Researcher: A loop tryptophan, with a histidine beside it, stands out at this site on a Rieske domain-containing protein from Actinopteri, the ray-finned fishes.

The target is: MASGSADEKNTEGASWRRIGPSSEVSKQRCRLLYSPLGRDADVCLFCVKGEFFAMDARCAHSGGPLCEGDIEEADGVLQVFCPWHDYNFDLRTGKSGTTLQQQVYEVKLEDGDVYVKHPSHLSLKPFPADQNT

The starting antibody Fv is: VH: EVQLVQSGAEVKKPGESLKISCKGSGYDFDIYIFGWVRQMPGKGLEWMGDIVLDKSKAYYSEKFKVQVTISADKSISTAYLQWSSLKASDTAMYYCARLEKINGYYPYYWGQGTLVTVSS VL: DIVMTQTPLSLSVTPGQPASISCRSSQSSDDGWFSRYFHWYLQKPGQSPQLLIYEASYRFEGVPDRFSGSGSGTDFTLKISRVEAEDVGVYYCMQMYQLPITFGQGTKVEIK

Predicted starting complex, target first:
């Protein structure tokens, strides 16, 4: 089982965050997970052949919406292509073959639920707009 | 400080070629997107296309992809917009704009504009 | 291409009075993410466009708080609570959720 406790990244506050039943989140190739830390902190949760992958929702190059990107497999490597300018990122490592690195997050399945290790809570629904609350 | 400096105004005749430029300065970044925007006299803004300097690959709005060529010289941080044969309908103000990663990826830096006049 | 439709195309406003500009996109995203790629620009007379509101509702640095943006889905609104002489120009909505980037037609704001 992936670690359920904080590690060195917990200066960032990372903990296992429950997303929802795998049967629900697997209905789409990509689900947008909302973060209360701000719109730049949202996460893409990809589901490919029953396996889940998580990375920052905005492309590291120019912020394109990665959840809208094509996913391709070559030589056992799954990659998402940013729809804007076709930068591609390995779903497991976030590496692109360039200097660009997409932030990825650990994912686990436990008791039929999907968990993502992330500094903030993550929600399948947008957080209410909150200016002073 | 980031500045986008465009080449000067042009007065041309139909059928002539033209290449205008947009040079970035004030910072040292390798991965940029330079976009070109047309504004015909008295009209609104139209996104023509853009180029990613790292890939040296241009992406065009369908309306413009056979009308112009977008290119770049990465070594001098310069993007170009080029016509092989100008038409009177190409008379317009042309802006370059650049997308930055900072604070959400949107066209934030704009050049001063290059007025192109094609007289019949 | 996503078509952005602004209304009205022209406003003549008494100084100190409010103004409201609407922008409708021909499509949006199912998850609400379109708004993160929706922006408002102002082009003052003789100037290049400048960013006014980003991600539908956030004022860009230096933009007075009399400007506010709102909206979701396909319907977005820019409001100026009290129009001043320096606010004259053409306001454009813009989306970059789906390339190519597209702008609204522009709304010319004048003082009467």

How do they meet?

Modeller: Every structure and outcome here is computed, and none is measured. With each chain numbered sequentially, the light chain surrounds that tryptophan, target W84, while heavy-chain I33, D50, V52 and Y59 gather around target H85.

Researcher: The first variant pairs heavy-chain K55S with light-chain R36W. The lysine touches target H85, D86 and Y87; the arginine lies against target R39 and salt-bridges D42. What happens?

Modeller: It comes out behind in the prediction, so the starting design stays. The tryptophan rests on target R39 and R58, and the serine makes no lasting contact. Losing the salt bridge or the lysine's contacts could be responsible.

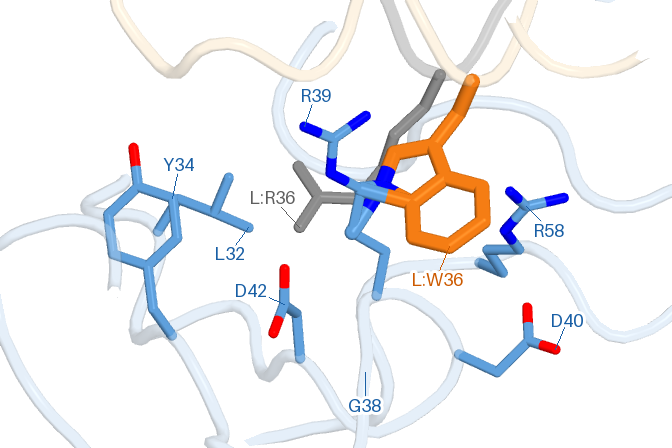
Light-chain R36W near target R39, D42 and R58, with the old side chain gray, the new orange and the target blue. Throughout, dashed lines are the polar contacts of just the one model drawn; the text follows the consensus of the predictions, so the two can differ.

Researcher: What about light-chain S35Y, Y58D and Y97K? The serine grazes target R39, Y58 leans on it, and Y97 contacts target P65 and E68.

Modeller: Together they are predicted to be beneficial, giving the best design so far. Light-chain Y35 packs against target R39, while the aspartate and lysine salt-bridge target R39 and E68 respectively. Complementary charges probably help, though no change is isolated.

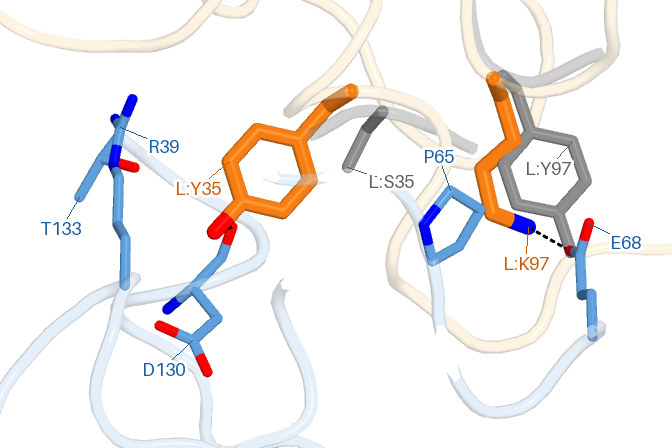
Light-chain Y97K and S35Y with target R39, P65 and E68.

Researcher: On that design, light-chain D31Y and F34R? The aspartate touches target L32 and Y34 and sits near the similarly charged E68; the phenylalanine has no steady partner.

Modeller: This variant comes out ahead in the prediction, and both changes carry forward. The pose shifts. The tyrosine nestles among target L32, A57, P65, C67 and E68, hydrogen-bonding to the backbone of A57, L66 and C67. The arginine salt-bridges target D42 and D130. Filling a pocket, relieving repulsion and pairing charges may all contribute.

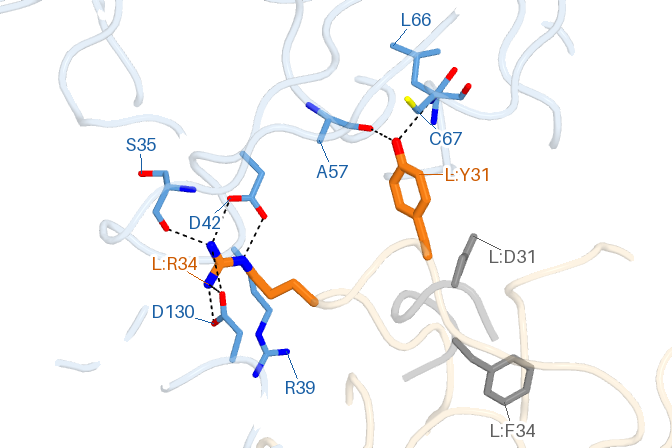
Light-chain D31Y and F34R with target D42, A57, C67 and D130, the old binder laid onto the new pose.

Researcher: And heavy-chain I33L and K57G with light-chain Y37R? The isoleucine touches target H61 and H85, the lysine pairs with target D86, and the tyrosine contacts target G63, P65 and W84.

Modeller: They are predicted to be strongly deleterious and are dropped. No reliable pose emerges, so I can only suggest that arginine poorly replaces a ring against proline and tryptophan. Either heavy-chain change could also matter.

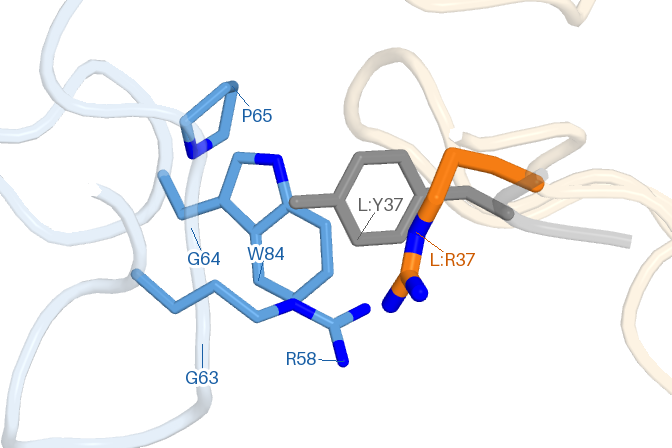
Light-chain Y37R with target G63, P65 and W84.

Researcher: How about heavy-chain D30S with light-chain W33Y and R36E? The aspartate has no stable contact, the tryptophan rests on target Y34 and P126, and the arginine now just brushes target T133.

Modeller: The prediction puts this far behind. None of the new residues holds the target, and light-chain Y31 loses target A57, suggesting that the whole loop is disturbed.

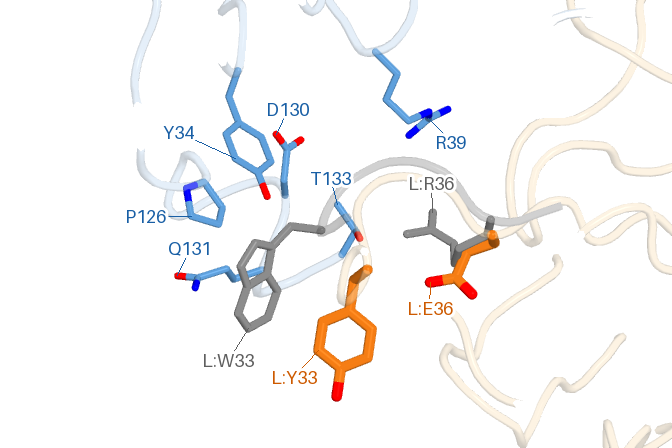
Light-chain W33Y and R36E with target Y34, P126 and T133.

Researcher: From those same contacts, what do light-chain W33L and R36N do?

Modeller: They are predicted to be neutral and are not kept. Leucine preserves the packing on target Y34 and P126 and the backbone hydrogen bond to Y34, while asparagine is unengaged. Neither the large ring nor this arginine seems essential in this pose.

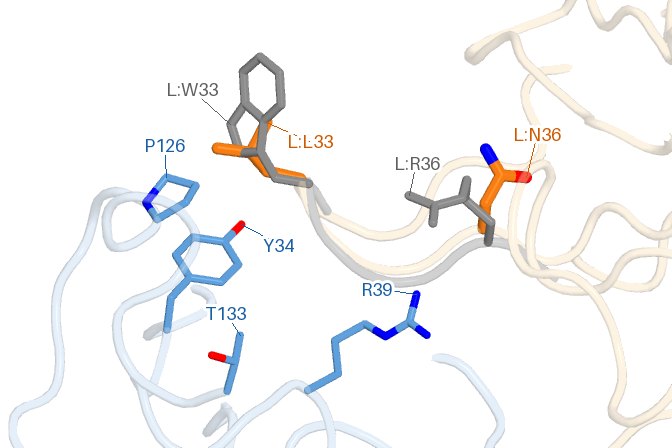
Light-chain W33L and R36N with target Y34, P126 and T133.

Researcher: Consider heavy-chain K55R with light-chain Y31A and R36N. The lysine touches target D86 and Y87, the tyrosine fills its pocket, and the arginine grazes target T133.

Modeller: That falls far behind in the prediction, without a dependable pose. Since R36N was tolerated before, suspicion falls on removing the tyrosine's packing and hydrogen bonds, though K55R cannot be excluded.

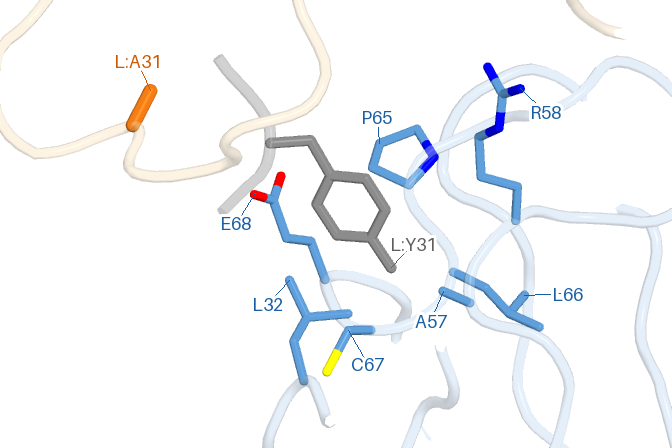
Light-chain Y31A with target A57, P65 and C67, the variant laid onto the earlier pose.

Researcher: What of heavy-chain D30I and Y105L with light-chain Y35D? The aspartate is free, Y105 lies along target H61, S62 and G63, and Y35 contacts target R39, D42 and R58.

Modeller: The predicted effect is strongly deleterious, and the pose is uncertain. The new aspartate might repel target D42, and leucine may cover the target loop less well than a flat ring.

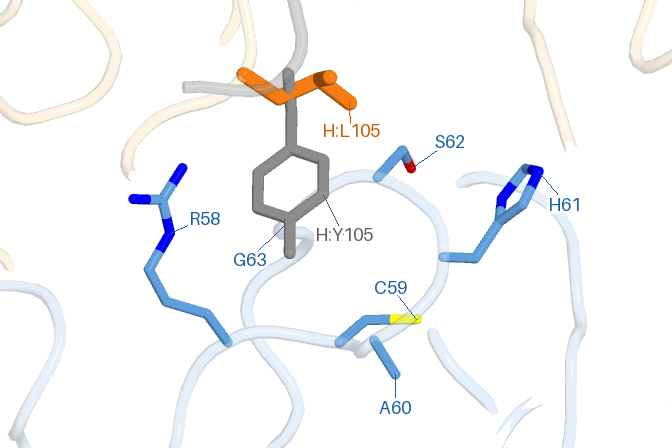
Heavy-chain Y105L with target H61, S62 and G63.

Researcher: And heavy-chain Y59R with light-chain Y31K? The former tyrosine packs against target H85 and bonds to its backbone; the latter occupies the pocket by target P65.

Modeller: This pair lands far behind in the prediction, with no trustworthy contacts to read. Flexible, charged side chains probably cannot reproduce the rings' fit, even with target E68 near the lysine.

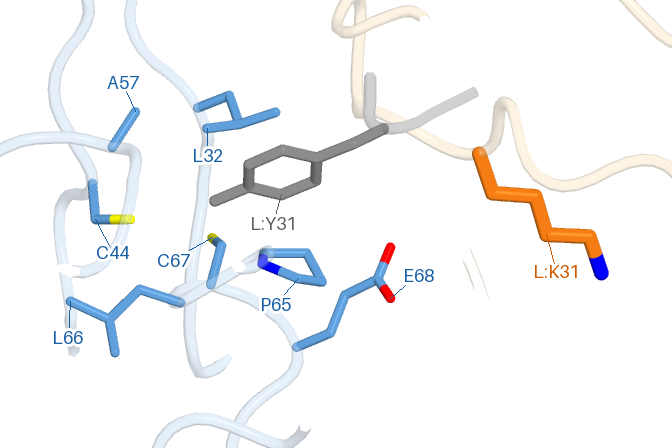
Light-chain Y31K with target P65, C67 and E68, the variant laid onto the earlier pose.

Researcher: Light-chain D58 salt-bridges target R39. What does D58Q do alone?

Modeller: It comes out about level in the prediction, so aspartate stays. Glutamine makes no persistent contact, which implies that this salt bridge adds little here.

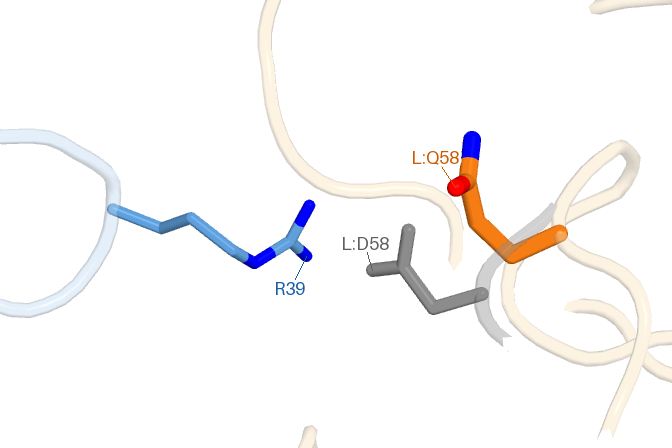
Light-chain D58Q with target R39.

Researcher: How do light-chain G32T and R34K fare? The glycine skims target L32 and Y34; the arginine pairs with target D42 and D130 and bonds to the backbone of S35.

Modeller: They are predicted to be strongly deleterious. The pose shifts, and although threonine hydrogen-bonds to target Y34, lysine holds nothing steadily. Arginine's broad, forked tip may be needed to span both acids, or replacing glycine may distort the loop.

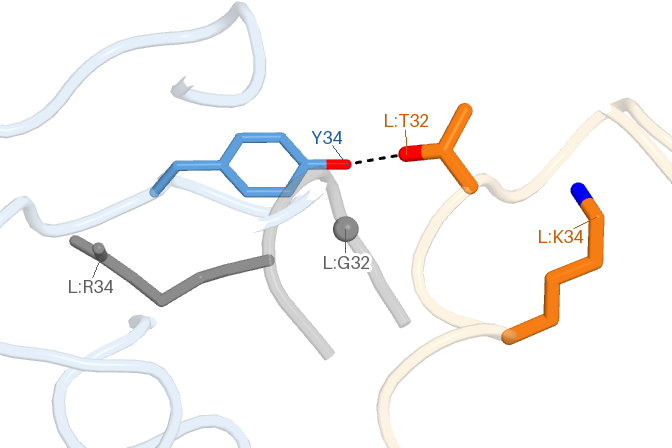
Light-chain R34K and G32T with target Y34, the old binder laid onto the new pose.

Researcher: Heavy-chain K55 bonds to the backbone of target D86 and rests on Y87. What about K55M?

Modeller: The prediction is neutral, and lysine remains. Methionine keeps the contact with target Y87 without the hydrogen bond, so a long side chain may suffice.

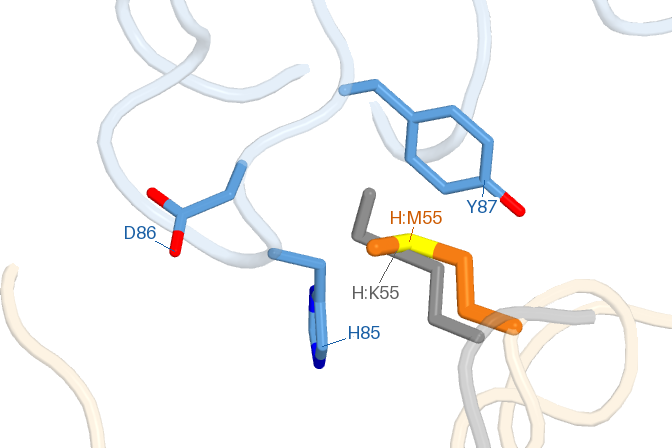
Heavy-chain K55M with target H85, D86 and Y87.

Researcher: Take light-chain Y31E, W33L and R34F. These replace the pocket tyrosine, the tryptophan on target Y34 and P126, and the arginine between target D42 and D130.

Modeller: The variant trails far behind in the prediction and has no convincing pose. W33L was tolerated earlier, so the likelier causes are an acid replacing the ring beside target E68 and the loss of the arginine's salt bridges.

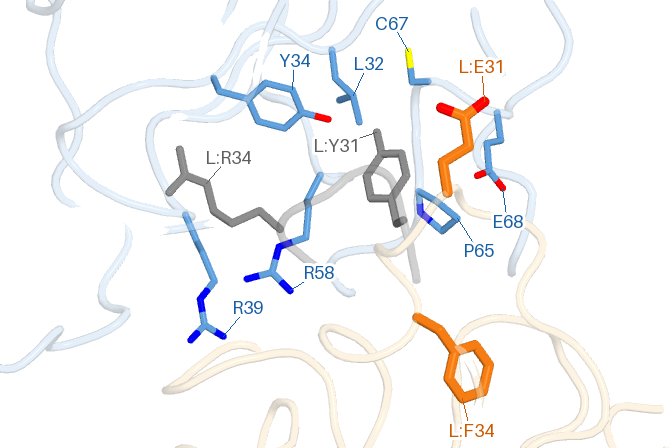
Light-chain Y31E and R34F with target Y34, R39, P65 and E68, the variant laid onto the earlier pose.

Researcher: And heavy-chain S56L, where the serine has no regular contact with the target?

Modeller: It is predicted to be beneficial and becomes the best design so far. Leucine has no regular contact either, and light-chain E55 loses a salt bridge to target R39. The contacts do not explain the gain.

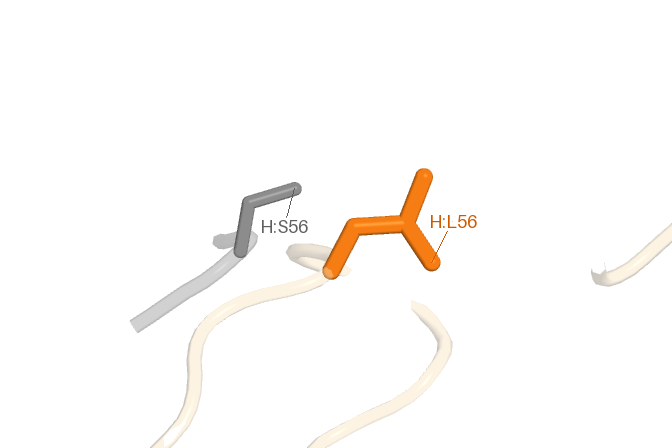
Heavy-chain S56L, with no target residue close enough to draw.

Researcher: What about light-chain Y31F, E55R and D58A? The tyrosine bonds to the pocket's backbone, the glutamate pairs with target R58, and the aspartate with target R39.

Modeller: This comes out far behind in the prediction, with the pose unresolved. Phenylalanine lacks the bonding hydroxyl, and the new arginine would face target arginines; either could hurt. D58A seems a less likely cause, given the neutral D58Q.

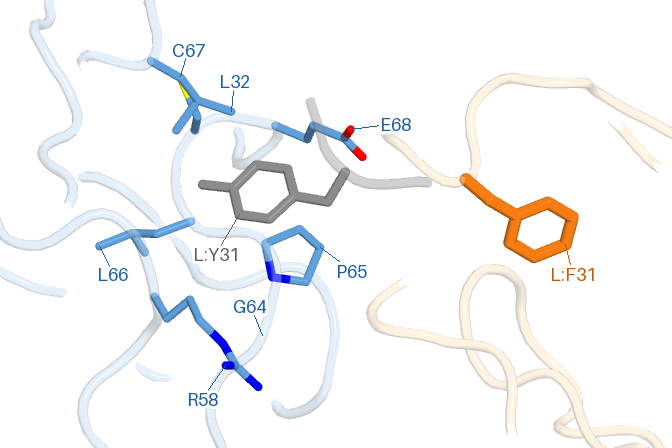
Light-chain Y31F with target P65, L66 and C67, the variant laid onto the earlier pose.

Researcher: Which design is best overall?

Modeller: The one carrying heavy-chain S56L and light-chain D31Y, F34R, S35Y, Y58D and Y97K. It is far ahead of the start in the prediction, with a confidently modelled interface.

Its sequence is: VH: EVQLVQSGAEVKKPGESLKISCKGSGYDFDIYIFGWVRQMPGKGLEWMGDIVLDKLKAYYSEKFKVQVTISADKSISTAYLQWSSLKASDTAMYYCARLEKINGYYPYYWGQGTLVTVSS VL: DIVMTQTPLSLSVTPGQPASISCRSSQSSDYGWRYRYFHWYLQKPGQSPQLLIYEASDRFEGVPDRFSGSGSGTDFTLKISRVEAEDVGVYYCMQMKQLPITFGQGTKVEIK

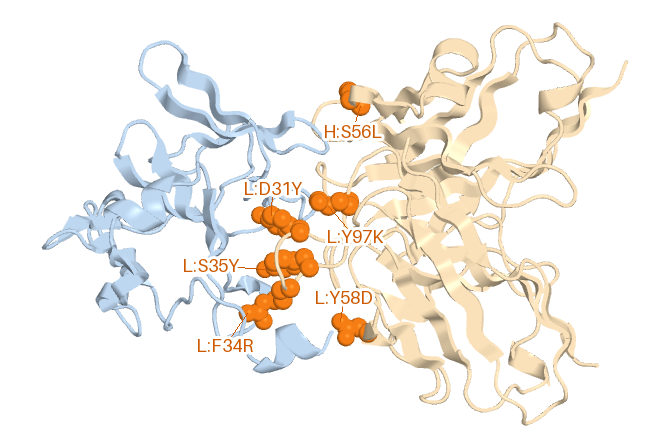
The whole final complex, with the target pale blue, the binder pale orange and side chains that differ from the start as orange spheres.

Researcher: So what does this target want from a binder?

Modeller: The predictions favor light-chain Y31 in the pocket by target P65 and C67, light-chain R34 between target D42 and D130, and light-chain Y35 against target R39. They also favor matched charges, with light-chain E55 facing target R58 and light-chain K97 facing target E68. Light-chain Y37 on target W84, and heavy-chain I33, Y59 and Y105 around target H61 and H85, supply further packing. These preferences come from combined changes, so individual credit is uncertain.

Heavy-chain L56 is favored for unclear reasons, and there is room for leucine at light-chain 33, glutamine at light-chain 58 and methionine at heavy-chain 55. The predictions argue against replacing the interface tyrosines with small or charged residues, disturbing the loop around light-chain R34, or setting like charges face to face.